# A minibinder against a BadM/Rrf2 family regulator

A protein surface that mixes hydrocarbon with charged side chains poses a chemical problem: a binder must cover the greasy patches while compensating any polar group it takes away from water. The surface here belonged to a BadM/Rrf2 family transcriptional regulator from Thermotogales, and the binder was a 73-residue miniprotein with four helices. All structures and binding outcomes below came from a structure prediction model, and none was measured experimentally.

Target sequence: MAITMKSEYAIKIMILIAVENKRVNAREIVKKCRERLPLEFAEKILADLARNGILHAYRGRGGGYELAKKLDEITVYDVVSSVDNPSDTIKCFVDINDKATSPESCTVNKIWESVLEKMQEILKSITLKELTEDYLARCQS

Starting binder: HSLFFRLLRMRDREERRRIVKEKVDAVLDRKERRSSGEEAKQIRESRAQVDRLFEENPGFSFFAQLVLIVLPD

Each mutant was made from, and compared with, the best design so far, called the reference. Substitutions always refer to the binder.

## Helices 1 and 3

The first mutant, L8V with R9K in helix 1, ranked worse than the starting design. L8 had rested against target I11 and K12, while R9 had formed a salt bridge with target D134. Valine shortened the hydrophobic reach and lysine gave up the guanidinium group, but the mutant could not be placed reliably, so the cause remained uncertain.

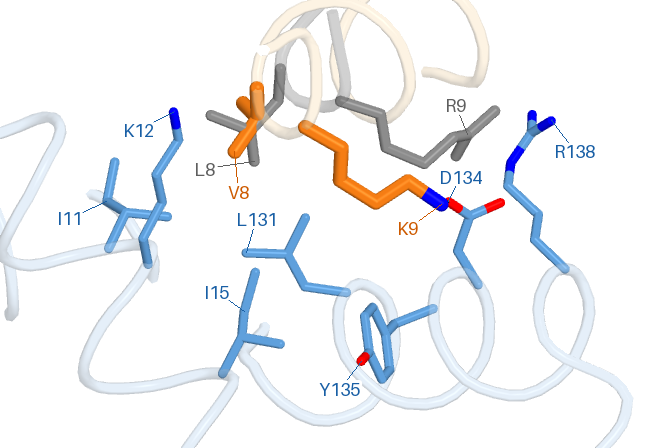
L8V and R9K near target I11, K12, D134 and R138, with old side chains gray, new ones orange and target residues blue. These views use one predicted model apiece and draw its polar contacts as dashes; only those that persist from model to model count as bonds in the text.

With E38R and S46F in helix 3, the modelled interaction got stronger. S46 had hydrogen-bonded to target N109, whereas the phenylalanine lay against target V108, I111 and W112. R38 reached target E104, and binder K41, Q42 and E45 also gained contacts, although F60 left target F93. Both nonpolar burial and the charge reversal near a glutamate may have helped. This mutant became the reference.

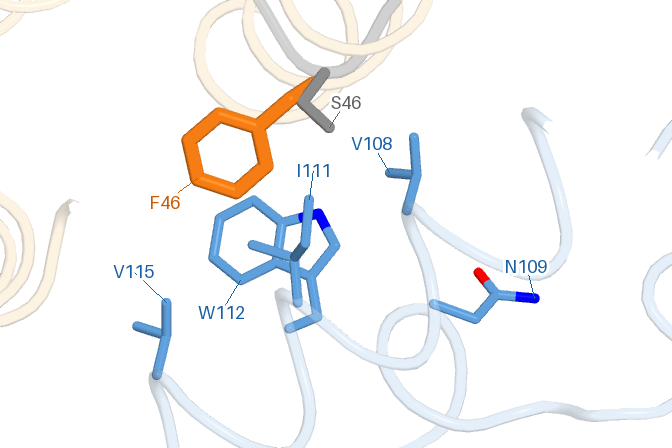
S46F beside target V108, N109, I111 and W112.

Combining F5M, Q49R, L53K and I69V lowered predicted affinity. In the reference, F5 had touched target I126 and L131, Q49 and L53 had met target W112, and I69 had met target I122. No dependable pose emerged for the mutant. Putting charges beside an aromatic patch while trimming hydrophobic side chains elsewhere was a plausible cost.

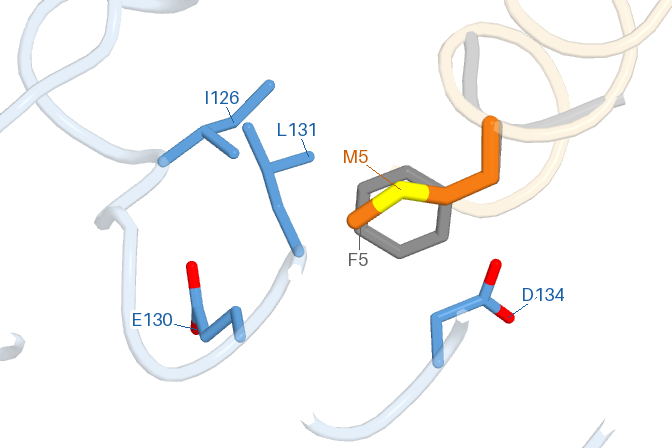
F5M with target I126, E130, L131 and D134.

## Helices 3 and 4 and their connecting loop

E45V in helix 3 and V70A in helix 4 together had a positive predicted effect. V45 gave up a hydrogen bond to target S105 but stayed on target V108, a natural partner for a nonpolar side chain. A70 still reached target V115 and K118, suggesting that the bulk of valine was unnecessary there. Their separate contributions were unknown, and both were carried forward.

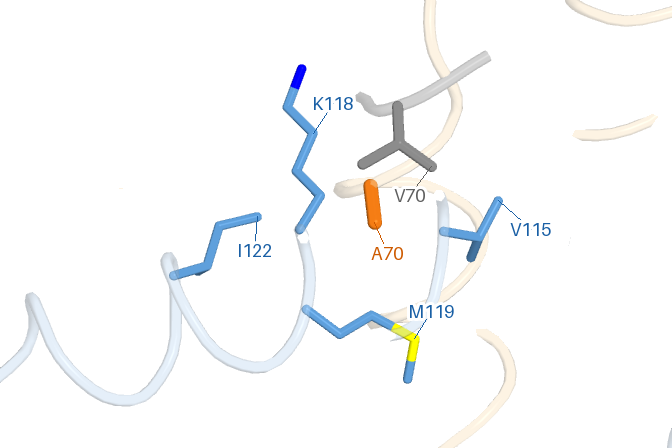
V70A facing target V115, K118, M119 and I122.

After Q49K and F60W, the modelled interface deteriorated. Position 49 exchanged its hydrogen bond to target W112 for one to target N97, and W60, in the loop, made a backbone hydrogen bond to target T4. Meanwhile binder F4 and F5 lost target L123 and E130, respectively, so the local gains may have come at the expense of the seating of helix 1.

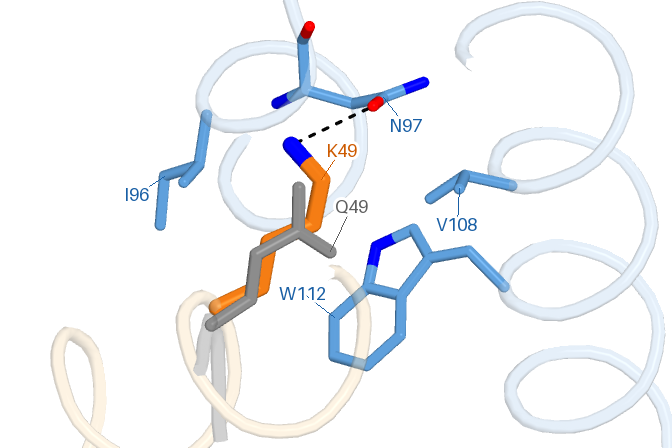
Q49K among target I96, N97, V108 and W112.

## Helix 1, its adjoining loop and position 46

The helix 1 pair F4V and F5Y ranked worse. V4 retained target I126 but no longer reached target L123, and Y5 retained target I126, L131 and D134 but lost E130. Farther away, binder K41 lost its salt bridge to target E104. Either the smaller side chain or the added hydroxyl could have loosened the fit.

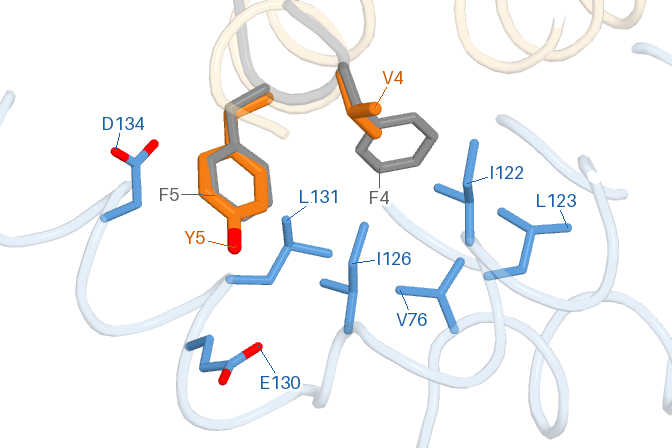
F4V and F5Y near target L123, I126, E130, L131 and D134.

When R11W was paired with F46M, predicted affinity fell sharply. The loop residue R11 had hydrogen-bonded to the backbone of target R34 despite their like charges, and tryptophan instead leaned on target E35. M46 kept target I111 and W112. The contacts hardly explained so large a drop, though a flexible methionine may have covered that patch less well than a ring.

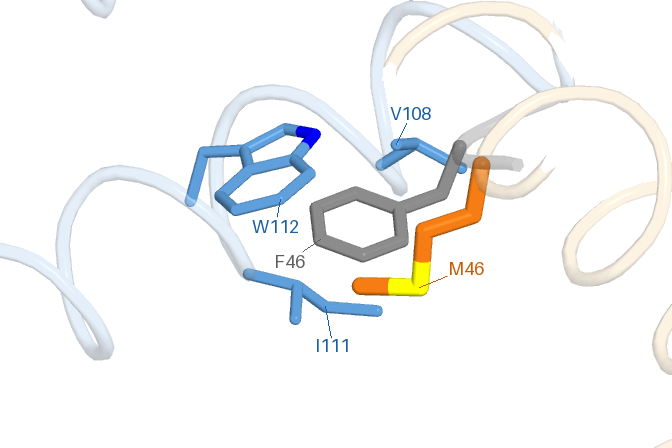
F46M against target V108, I111 and W112.

A mutant carrying L8R, R13L, K41R and F46Y ranked far worse. Its position on the target was unresolved, leaving only the old contacts to interpret. R13L removed the helix 2 charge that had paired with target E8 and E35, and L8R put a positive charge where leucine had met target I11 and K12. F46Y added a hydroxyl at a nonpolar patch, while K41R preserved the charge that had faced target E104.

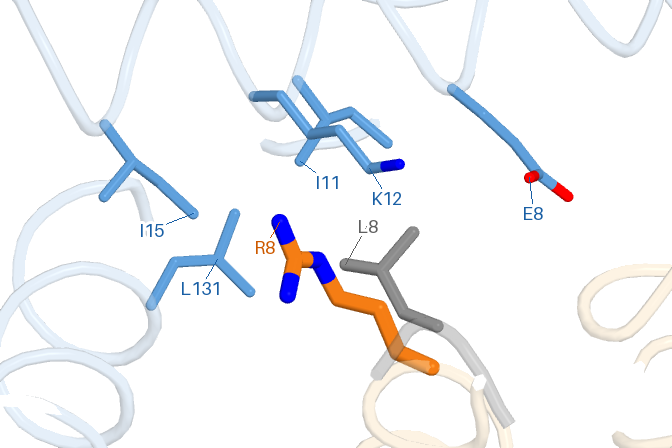
L8R near target E8, I11, K12 and I15.

## Helix 4 and the aromatic contacts

The predicted effect of F46L, L53V, F62M and F63Y was negative. L46 traded target I111 for V108, and V53 lost target W112. In helix 4, F62 had spanned target S7, E8 and I11, but methionine kept only E8. Y63 moved from target T4 and M119 to L123. Thinner hydrophobic packing was a likely explanation, though no single substitution could be blamed.

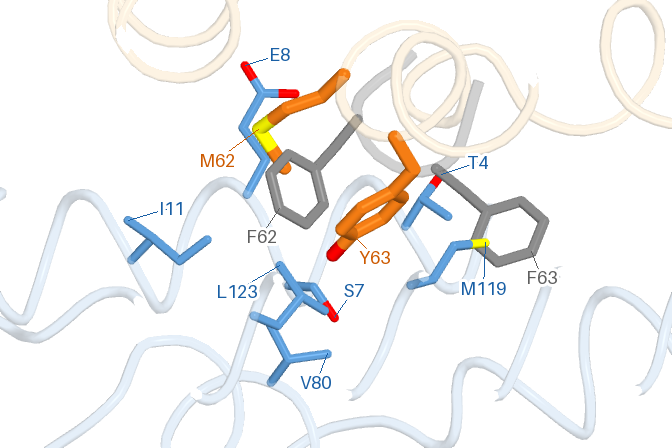
F62M and F63Y near target T4, E8, I11, M119 and L123, with the old binder laid onto the new pose.

L53V with A70E weakened the modelled interaction. V53 lost target W112 and only grazed target F93. E70 left target V115 and K118 for I122, forming no salt bridge with the lysine. A long, charged side chain probably fitted poorly where alanine had sat close to the target helix.

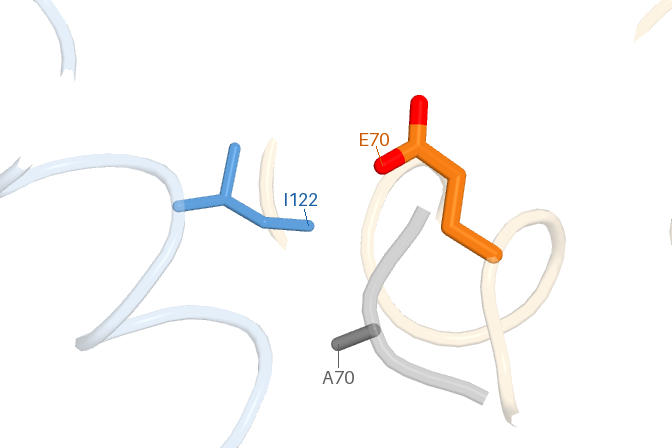
A70E beside target I122, with the old binder superimposed on the new pose.

With F5L and F62H, predicted affinity fell. L5 held on to target L131 and D134 but lost I126 and E130, while H62 kept target E8 but lost S7 and I11. Each replacement covered less surface than its phenylalanine, and each gave up an isoleucine partner, which suggested a loss of nonpolar burial.

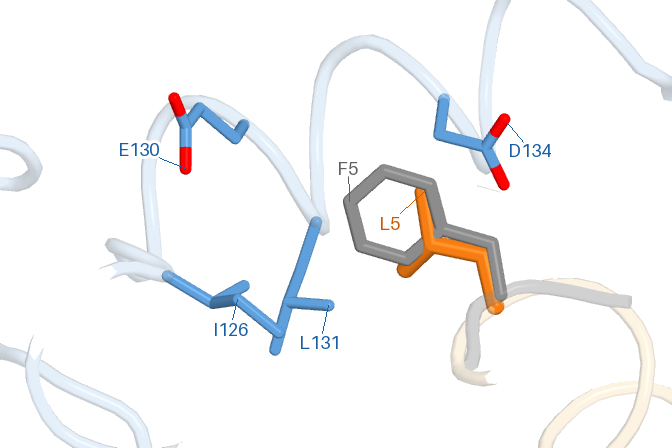
F5L alongside target I126, E130, L131 and D134.

## The target's N-terminal region and the W112 helix

L8F, Q42G, L53F and F60D were introduced together, and the modelled interface improved greatly. F8 kept target I11 and K12 and extended to I15, although the backbone hydrogen bond to K12 disappeared. Where F60 had lacked a steady partner, D60 met target T4 and M5 and hydrogen-bonded to the M5 backbone, as suits an aspartate near the start of a helix. G42 lost a hydrogen bond to target T107, and F53 left target F93 and W112, where binder F63 now lay. Positions 8 and 60 offered the clearest explanations, but neither was tested alone. All four substitutions entered the reference.

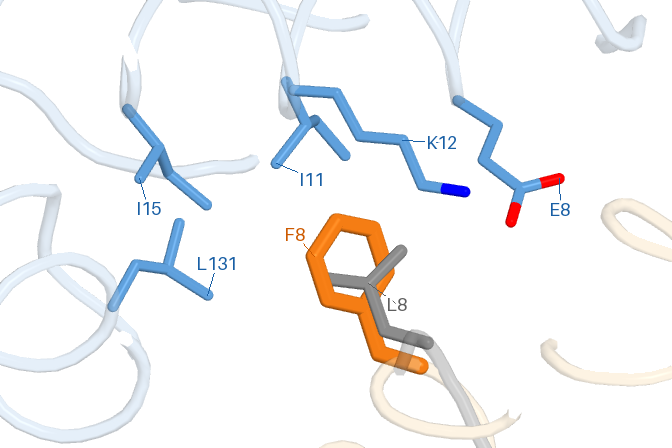
L8F among target E8, I11, K12, I15 and L131.

The combination of F46L, N57P, F62M and F63I had a strongly negative predicted effect. F63 had nestled among target I3, T89, I90, F93 and W112, whereas isoleucine met only target T4. M62 kept target E8 but lost I3, S7 and I11. L46 stayed on its patch, and P57 merely brushed target A2, so losing the helix 4 rings seemed the likeliest cause.

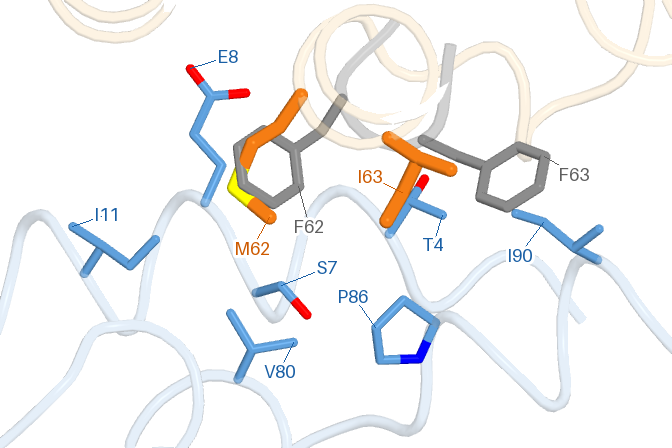
F62M and F63I near target T4, S7, E8, I11 and I90.

R13K with A70L made the modelled interaction much weaker. Lysine preserved the salt bridge to target E8 but lost the one to target E35, along with the contact to target M5. The broad guanidinium of arginine was probably better able to span the acids. L70 shifted from target V115 toward I122, again consistent with limited room at that position.

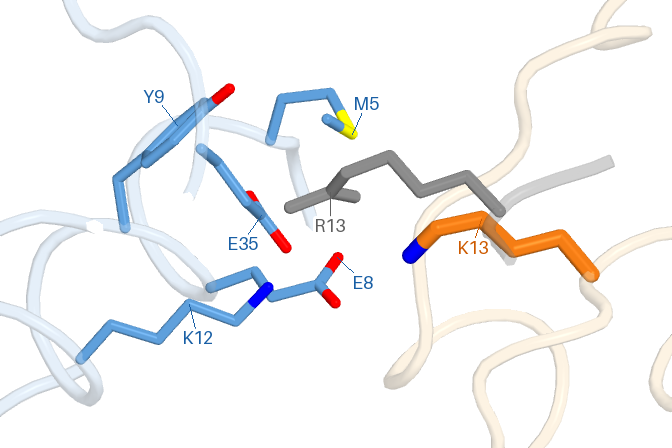
R13K with target M5, E8, K12 and E35.

For F46W and D60S, the ranking was far worse. W46 touched target V108 as well as I111 and W112, but S60 lost the hydrogen bond to the target M5 backbone and only skimmed target T4. Binder F8, R38 and Q49 also lost contacts. An oversized ring, a released loop or both may have unsettled the pose.

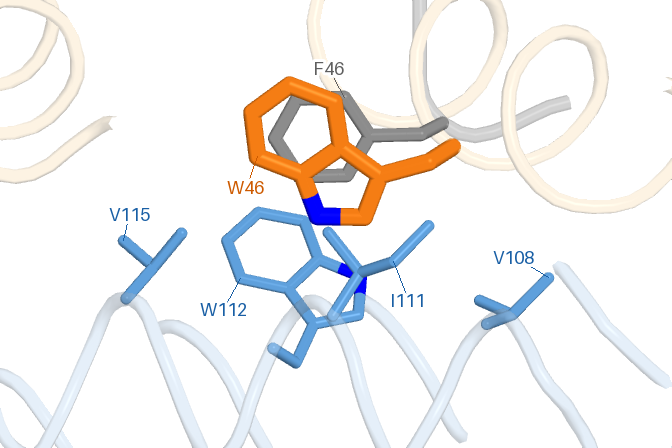
F46W against target V108, I111, W112 and V115.

R52Q and F63H lowered predicted affinity. Position 52 had no consistent target partner before or after. H63 met target T4 and hydrogen-bonded to target T89, but gave up I3, I90, F93 and W112. The polar bond apparently did not repay the lost hydrophobic packing, although an indirect effect of R52Q could not be excluded.

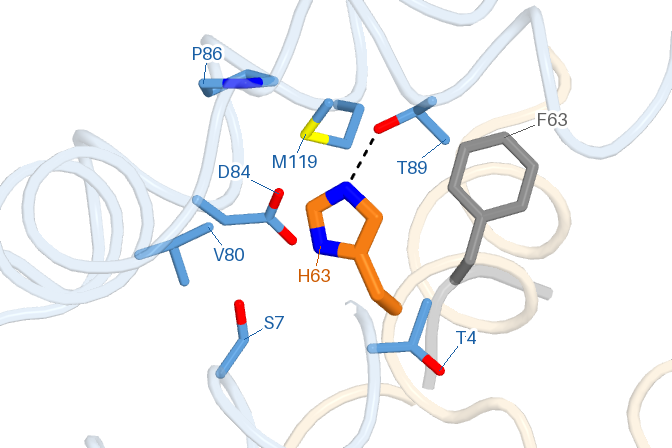
F63H near target T4, S7, T89 and M119.

## The charged contacts of helices 1 and 2

With F5N and R9E, the modelled interface deteriorated. N5 hydrogen-bonded to target D134 but abandoned the ring's contacts with target I126, E130 and L131. E9 formed a salt bridge with target R138 while lying near the like-charged D134, the reverse of the arginine's situation. Since that exchanged one attraction and repulsion for another, the lost packing seemed the more likely cost.

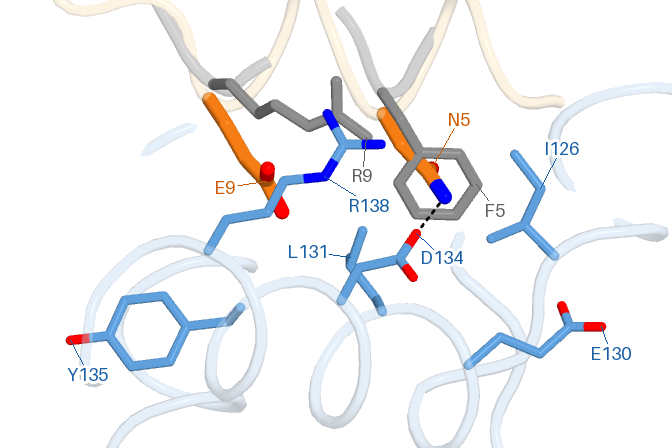
F5N and R9E facing target I126, L131, D134 and R138.

F8Y, R9H, R13E and F62Y together sent predicted affinity steeply down. E13 lost all steady contact, as might be expected for an acid replacing the partner of target E8 and E35. Y8 made only glancing contact with target I11 and K12, Y62 kept only target E8, and H9 reduced the salt bridge with target D134 to a hydrogen bond. The charge reversal and the added hydroxyls could all have contributed.

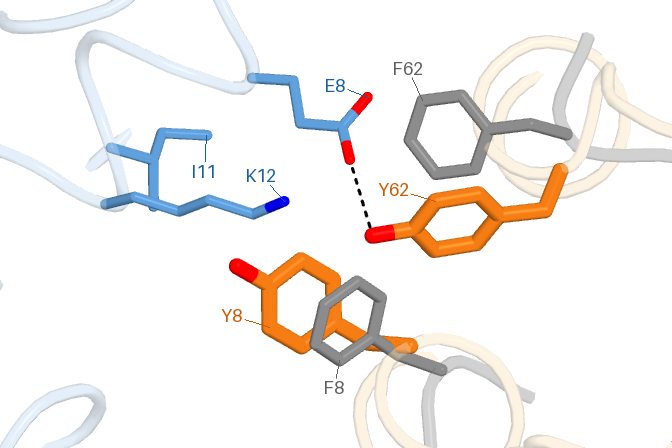
F8Y and F62Y near target E8, I11 and K12, with the old binder overlaid on the new pose.

## The interface as a whole

The best design was the reference established by L8F, Q42G, L53F and F60D, which also carried E38R, S46F, E45V and V70A. It ranked far better than the start, and its interface was predicted with confidence.

Final binder: HSLFFRLFRMRDREERRRIVKEKVDAVLDRKERRSSGREAKGIRVFRAQVDRFFEENPGDSFFAQLVLIALPD

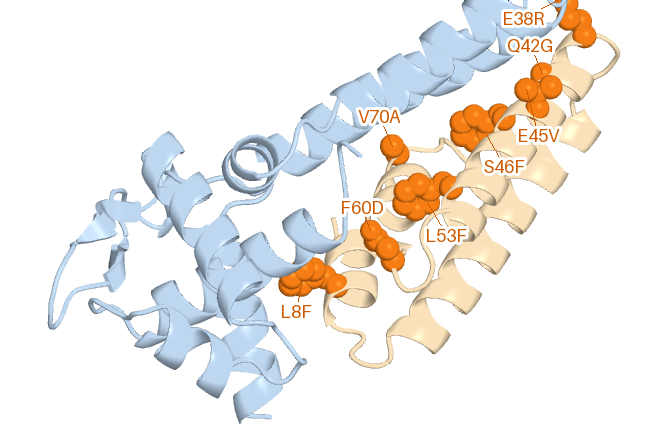
The final complex, with the target pale blue, the binder pale orange and side chains that differ from the start as orange spheres.

Because substitutions always came in groups, the preferences of single positions remained inferences. The predictions favored phenylalanine on the hydrophobic patches: binder F5 on target I126 and L131, F8 on target I11 and I15, F46 on target I111 and W112, F62 on target I3 and I11, and F63 among target I90, F93 and W112. Around these, they favored arginine at 13 to bridge target E8 and E35, aspartate at 60 for the target M5 backbone, glutamine at 49 beside target W112, positive side chains near target E104 and D134, and a small alanine at 70 against target V115.

The predictions disfavored mutants that replaced those phenylalanines with smaller, more flexible or more polar residues, even tyrosine. They also argued against tryptophan at 46, added bulk or charge at 70, and giving up the arginine at 13, even for lysine.